# A nanobody on an ABM domain: one helical face and the strands beside it

## The surface covered

The binder covers a patch of mixed character: helical residues that bring both charged and apolar side chains, apolar residues on neighbouring strands, and a few loop positions between them. The target is an ABM domain-containing protein from Pseudonocardiaceae, and the sequence used may be one domain of it. The binder is a nanobody, numbered sequentially along its chain.

Every structure here is a model, and whether a mutation helped or hurt binding was a computed prediction that no experiment has checked.

Target sequence: MTTTETGVFRVLLEIDIGDTPPSDFFAAWDRMAATAGRAPGILAQSLNAHTRETGRYFVVSEWDTPEDFRAFSAGEAHEELAKALKALGRTVSMTGMRQVRTSPPADPEERP

Starting nanobody: EVQLVESGGGLVQAGGSLRLSCVASGITIGGIPMAWYRQPPGNERDWVATIWSSSTDYADSVKGRFTVSRDNAKNTLYLQMNSLEPEDTATYYCWDELDNIWGQGTLVTVSS

On the target, the helical residues include F69, R70, A74, H78, E79, A82 and K86. The strands supply F9, V11, M94 and G96, and V92 lies in a loop. In the starting model, the binder's L98 in CDR3 sat among F9, V11, F69 and M94, while its D96 and D99 formed salt bridges with the target's R70. CDR1 lay near R70 and A74, and CDR2 near E79, A82 and K86.

## CDR1 and CDR2 along the helical residues

The first variant, G30A/S55T, ranked far better than the starting design and became the incumbent. In CDR1, G30 had shared a backbone-to-backbone hydrogen bond with the target's A74; A30 rested its side chain on A74 instead. In CDR2, S55 had touched only K86, whereas T55 also reached A82 and K83. The extra methyl groups probably added apolar contact, but the two mutations were not separated.

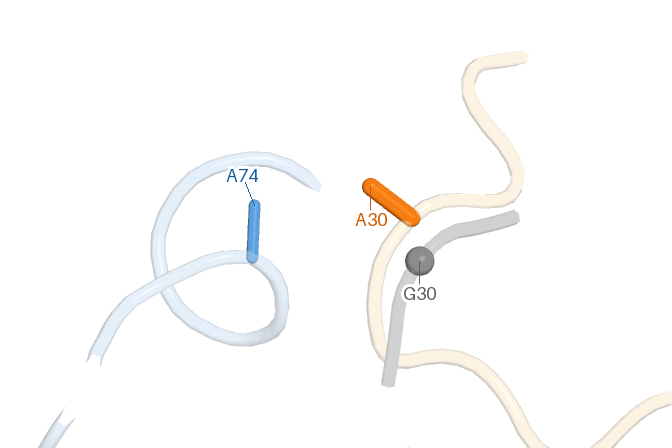
G30A beside the target's A74, with the old side chain in gray, the new one in orange and the target in blue. Here and below, any dashes link polar atoms that lie close in one sampled model; the text follows the consensus of the predictions, so the two can differ.

T28F/I32V/S54E was next, and it was predicted to be a much weaker binder, so the incumbent stayed. All three mutations are in CDR1 or CDR2. F28 kept the backbone hydrogen bond to the target's R70. V32 lost most of the contact I32 had made with F69 and R70. S54 had hydrogen-bonded to E79; E54 placed a second negative charge near it, though it also gained a salt bridge with K83. Repulsion from E79 may have contributed, but no single mutation can be blamed.

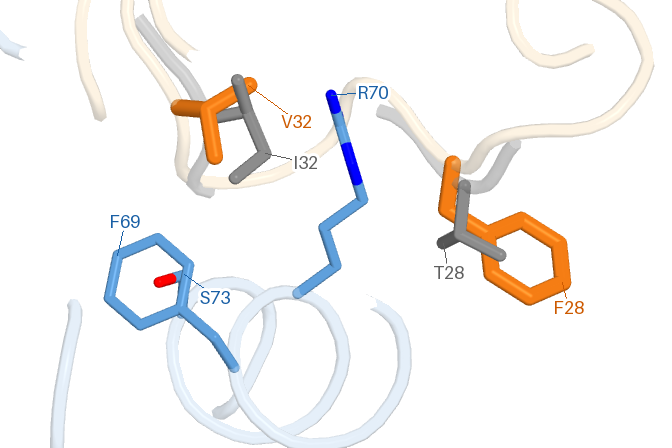
I32V and T28F near the target's F69, R70 and S73.

## Position 57, position 32 and the CDR3 tip

The variant D57W/E97Q ranked about level with the incumbent and was not carried forward. In CDR2, D57 had a salt bridge with the target's K86. W57 exchanged it for broad contact with A82, K86, R90 and T91, plus a hydrogen bond to the backbone of R90. In CDR3, Q97 kept E97's hydrogen bond to the backbone of M94. Elsewhere, I32 lost its contacts with F69 and R70, which may have offset the gains.

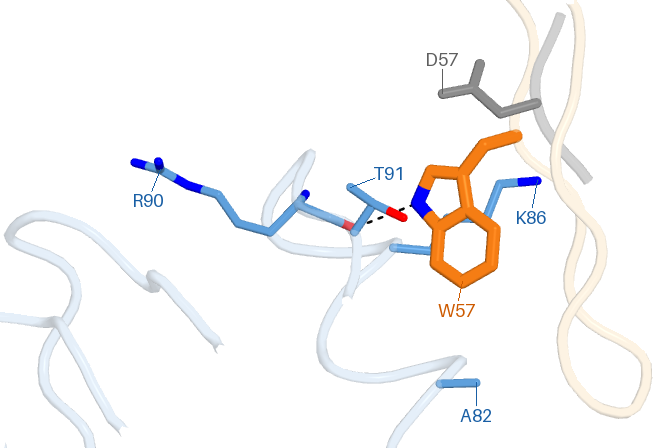
D57W with the target's A82, K86, R90 and T91.

I32M/D57W/E97Q repeated that pair with a third mutation, and it ranked better than the incumbent; all three were carried forward. M32 held the contacts with the target's F69 and R70 that I32 had made. W57 again lay on A82, K86 and T91, and Q97 touched S93 and M94 while keeping its hydrogen bond to M94's backbone. Since the pair alone had made no difference, I32M seems to account for the gain, at least alongside W57 and Q97. Its long, flexible apolar side chain probably suits this spot.

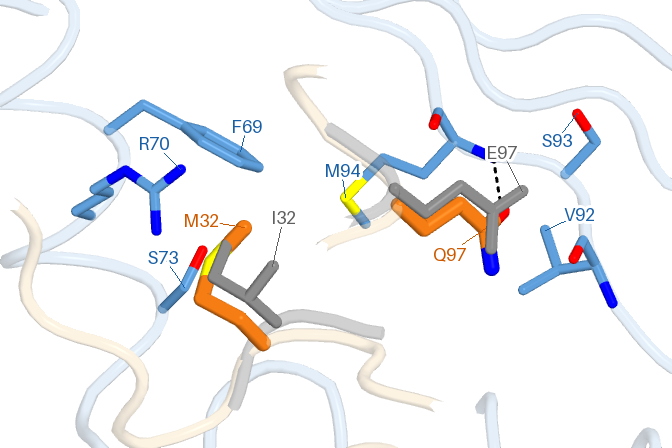
I32M and E97Q with the target's F69, R70, S73, V92, S93 and M94.

Q97H, a single mutation in CDR3, made the variant far less likely to bind, by the model, and it was dropped. Q97 had touched S93 and M94 and hydrogen-bonded to the backbone of M94. H97 kept only the contact with M94. The lost hydrogen bond is a likely part of the cause.

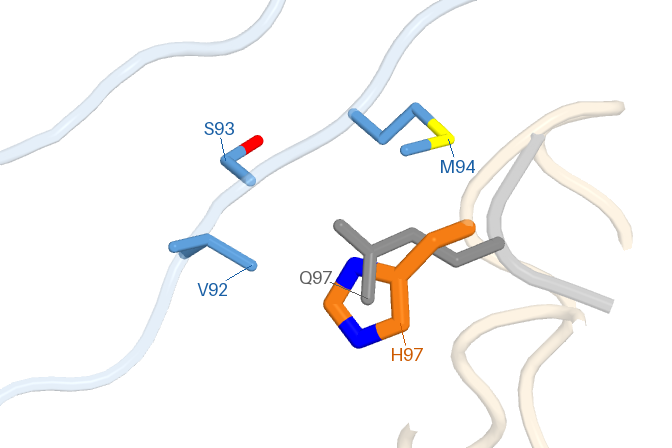
Q97H near the target's V92, S93 and M94.

I27T/T56F/L98E was predicted to be strongly harmful, and the incumbent held. The model could not place this variant reliably, so only the old contacts can be discussed. I27 in CDR1 had rested on the target's R70, and T56 in CDR2 had made a backbone hydrogen bond to K86. L98 had been surrounded by F9, V11, F69, R70, M94 and G96. A negative charge among so many apolar residues is a plausible problem, though the other two mutations could also have contributed.

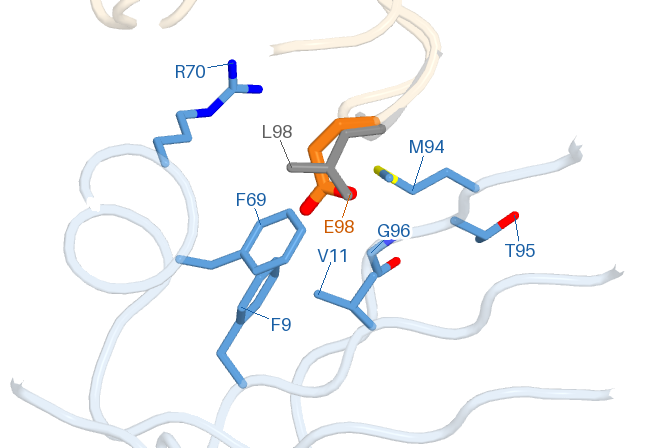
L98E laid onto the earlier design's pose, with the target's F9, V11, F69, R70, M94, T95 and G96.

## CDR1 and D99 around R70

For I27R/G31S, predicted affinity decreased sharply, and neither CDR1 mutation was kept. R27 still touched the target's R70 but brought a like charge close to it. G31 had made little contact, while S31 gained a backbone hydrogen bond to S73. Against that, T28 lost its backbone hydrogen bond to R70, A30 its contact with A74, and M32 its contact with F69. Repulsion between the two arginines may have disturbed this side of the interface, but the effects were not separated.

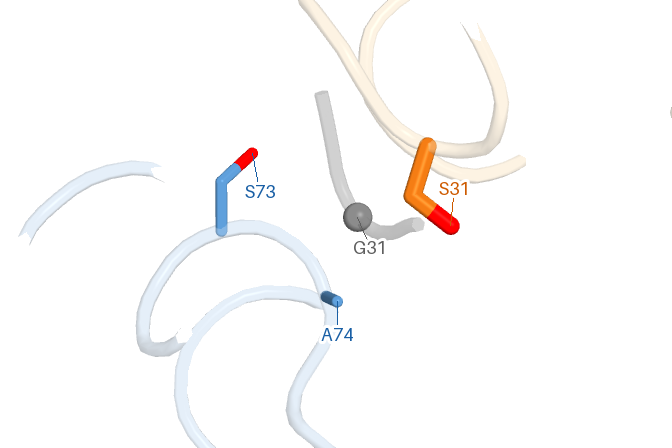
G31S near the target's S73 and A74.

I27L/D99F ranked worse than the incumbent, which therefore remained. L27 touched the target's R70 much as I27 had. In CDR3, D99 gave up its salt bridge with R70, and F99 lay against F9 and R70 instead; L98 also lost its contact with R70. Losing a negative charge beside a basic residue is the likelier cause, although both mutations were present.

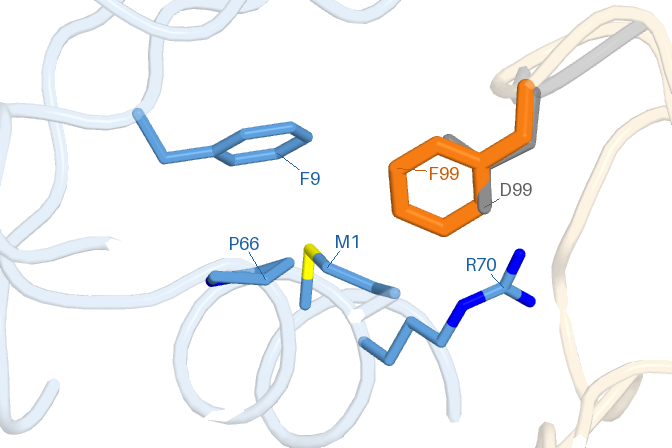
D99F with the target's M1, F9, P66 and R70.

I27T/T56R/D99E was expected to be a far weaker binder, and nothing was carried forward. Yet T27 hydrogen-bonded to the target's R70, R56 kept the backbone hydrogen bond to K86, and E99 kept the salt bridge with R70. The only listed loss was W52's contact with M94. These contacts do not explain so large a drop.

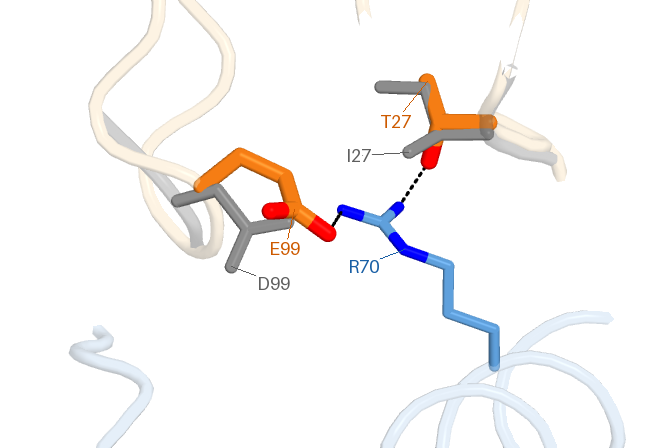
D99E and I27T beside the target's R70.

## S53, position 33 and position 32

S53L, alone in CDR2, was predicted to be very harmful, and S53 stayed. The small serine had rested on the target's E79; L53 touched both H78 and E79. Nearby, M32 lost its contact with R70, and Q97 swapped its contact with M94 for a hydrogen bond to the backbone of V92. A bulky apolar side chain is probably a poor match for acidic E79.

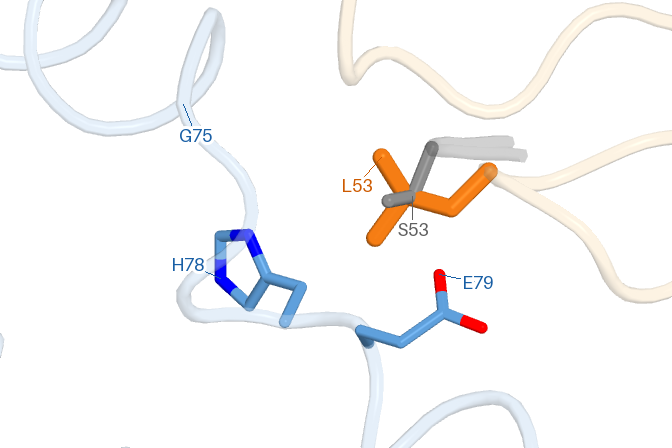
S53L near the target's G75, H78 and E79.

With P33L, a single CDR1 mutation, predicted affinity increased, and L33 joined the incumbent. P33 had touched only the target's M94, while L33 reached both V92 and M94. In the same model, W52 gained a hydrogen bond to H78 and S53 one to E76. The larger apolar side chain probably suits these two apolar neighbours.

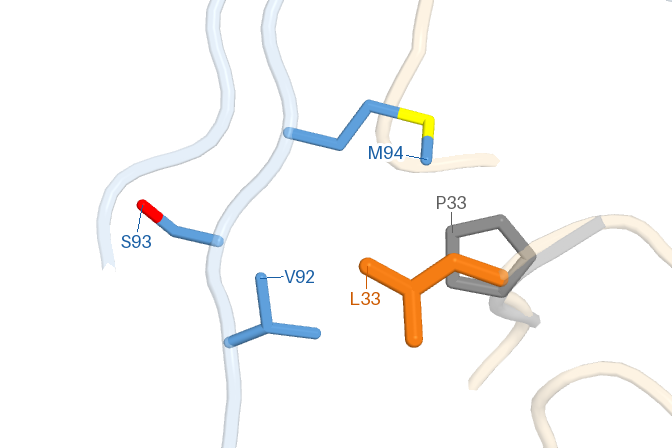
P33L with the target's V92, S93 and M94.

M32Y, also alone in CDR1, ranked worse and was set aside. M32 had lain across the target's F69 and R70. Y32 kept to R70, adding a hydrogen bond but losing F69. T28's backbone hydrogen bond, D96's salt bridge and L98's contact, all with R70, disappeared as well. One new polar contact probably did not repay those losses.

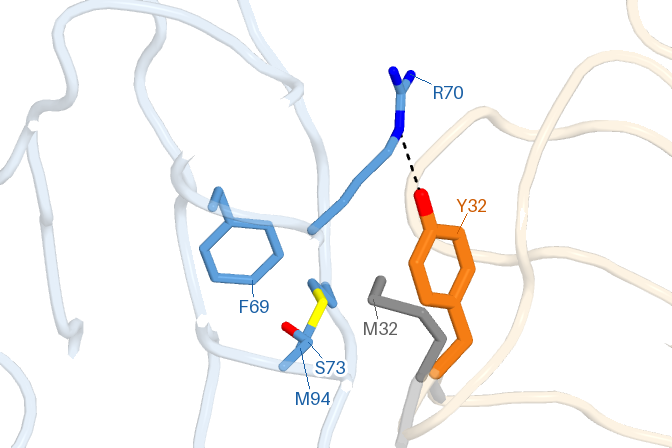
M32Y near the target's F69, R70, S73 and M94.

## CDR2 and CDR3 varied together

T55S/Q97D was much less likely to bind, by the model, and the incumbent was unchanged. No trustworthy placement came with it. T55 had rested on the target's A82 and K86; Q97 had touched S93 and hydrogen-bonded to the backbone of M94. Serine offers less apolar surface, and aspartate is shorter than glutamine and charged. Either could matter, and the variant does not tell them apart.

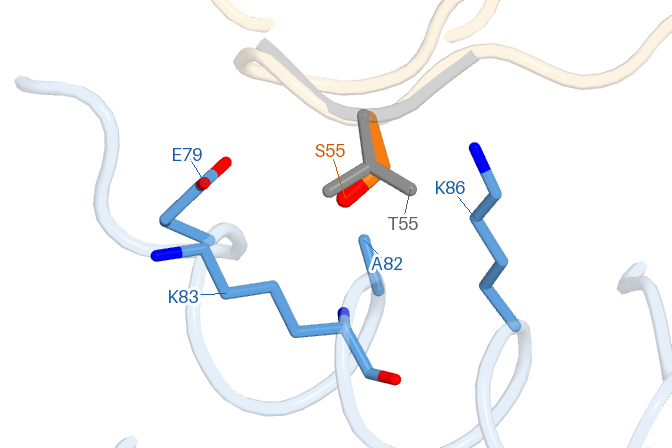
T55S laid onto the earlier design's pose, with the target's E79, A82, K83 and K86.

S53R/L98G ranked far worse, again without a reliable model, and was discarded. S53 had hydrogen-bonded to the target's E76 and E79, and L98 had filled the apolar area around F9, V11, F69 and M94. Glycine has no side chain to fill it, a probable weakness, but the share owed to S53R is unknown.

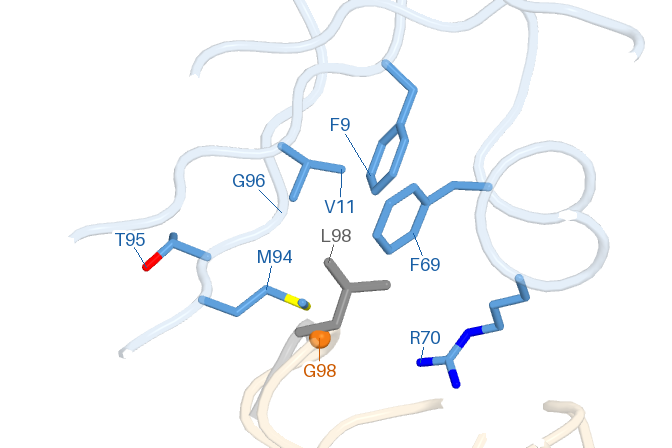
L98G laid onto the earlier design's pose, with the target's F9, V11, F69, R70, M94, T95 and G96.

T55F/W57F/Q97M was predicted to be harmful, and none of its mutations was kept. F55 spread over the target's E79, A82, K83 and K86. F57, however, touched only K86 and lost W57's hydrogen bond to the backbone of R90, and M97 lost Q97's to the backbone of M94. W52 and S53 also lost their hydrogen bonds to H78 and E76. The added apolar contact probably did not make up for the lost polar ones.

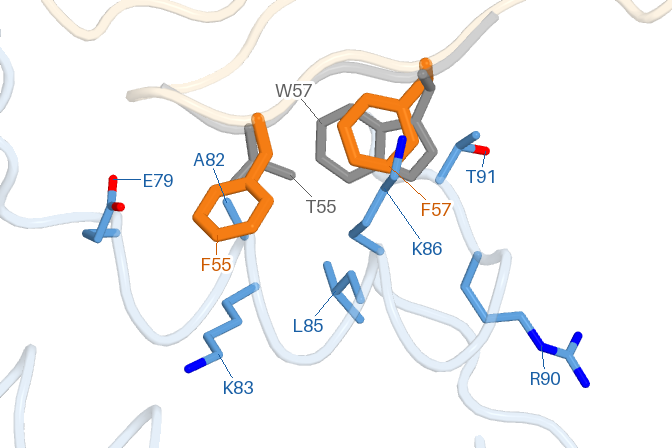
T55F and W57F with the target's E79, A82, K83, L85, K86, R90 and T91.

## The edge of CDR1 and the L98 site

T28S left the predicted ranking essentially unchanged, and T28 was retained. S28 made the same backbone hydrogen bond to the target's R70, which fits a position where the side chain matters little. T55 gained a hydrogen bond to E79, with no visible benefit.

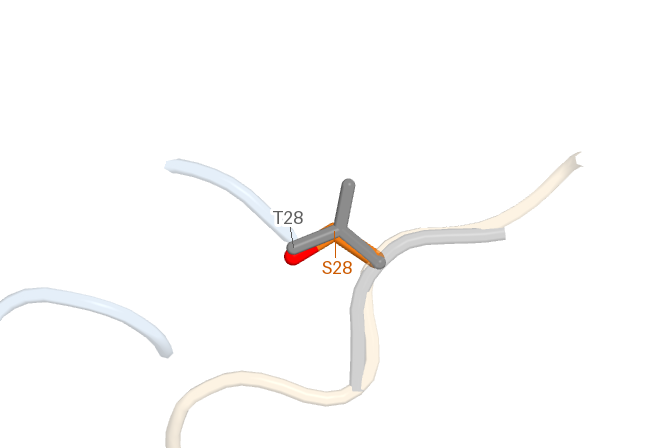
T28S in CDR1, where no target residue is close enough to be drawn.

I29T was likewise predicted to be neutral, so I29 remained. Both side chains made only marginal contact with the target's R70, and so there was little to lose.

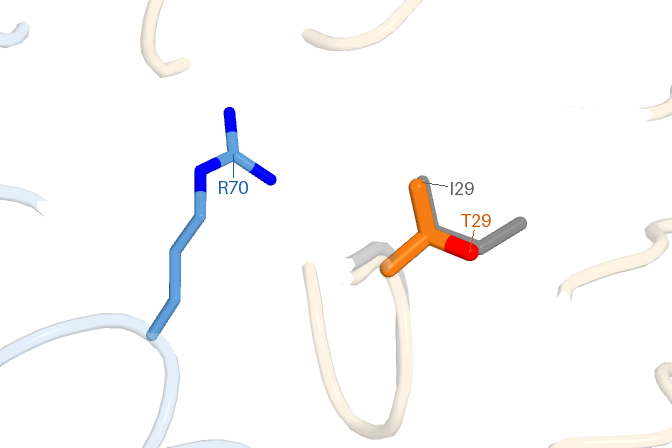
I29T near the target's R70.

S53R/L98W was expected to be a far weaker binder and was not adopted. Its placement could not be trusted either. It removed the same S53 hydrogen bonds and replaced L98 with a much larger aromatic side chain, which may be too big for the space. S53R was present here too, so the cause stays open.

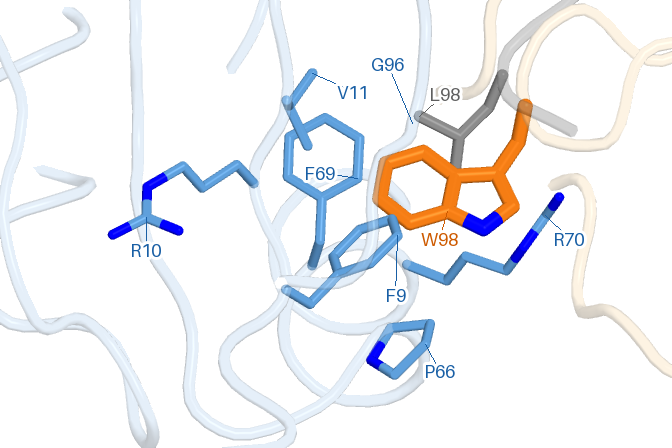
L98W laid onto the earlier design's pose, with the target's F9, R10, V11, P66, F69, R70 and G96.

## The final design

The best design overall was the incumbent after P33L. It carries G30A, I32M, P33L, S55T, D57W and E97Q, and it ranked far better than the starting nanobody.

Final nanobody: EVQLVESGGGLVQAGGSLRLSCVASGITIAGMLMAWYRQPPGNERDWVATIWSSTTWYADSVKGRFTVSRDNAKNTLYLQMNSLEPEDTATYYCWDQLDNIWGQGTLVTVSS

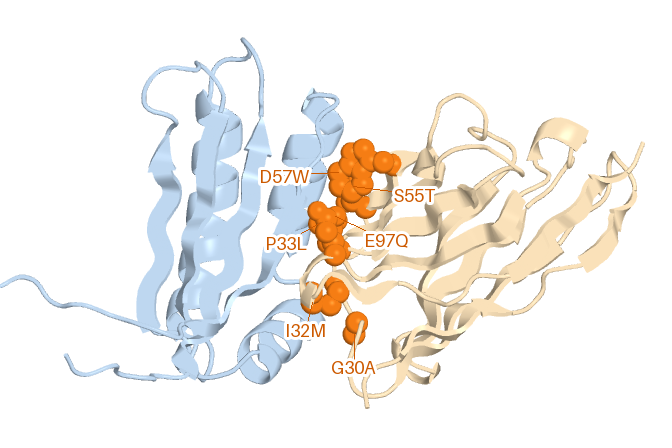
The whole final complex, with the target in pale blue, the binder in pale orange and the side chains that differ from the start as orange spheres.

## What this target wants from a binder

The predictions favor an apolar CDR3 residue among the target's F9, V11, F69 and M94. L98 filled that role throughout, and variants with E, G or W there all fell far behind, though always with other mutations. Beside it, Q97 appears to need its side-chain hydrogen bond to M94's backbone; histidine alone was costly.

The target's R70 calls for negative charge. D96 and D99 both supplied it, and the variant that lost D99's charge ranked worse, with I27L also present. Adding positive charge nearby, as in I27R, looks unwise, though that too was tested in company.

In CDR1, flexible apolar side chains suit positions 32 and 33: methionine over F69 and R70, leucine against V92 and M94. Tyrosine at 32 was a poorer choice. Positions 28 and 29 tolerated the small changes tried alone.

In CDR2, position 53 favors a small polar residue near E76 and E79, and leucine there should be avoided. T55 against A82 and K86, and W57 with its added hydrogen bond to R90's backbone, belong to the best design, but their separate contributions remain unresolved.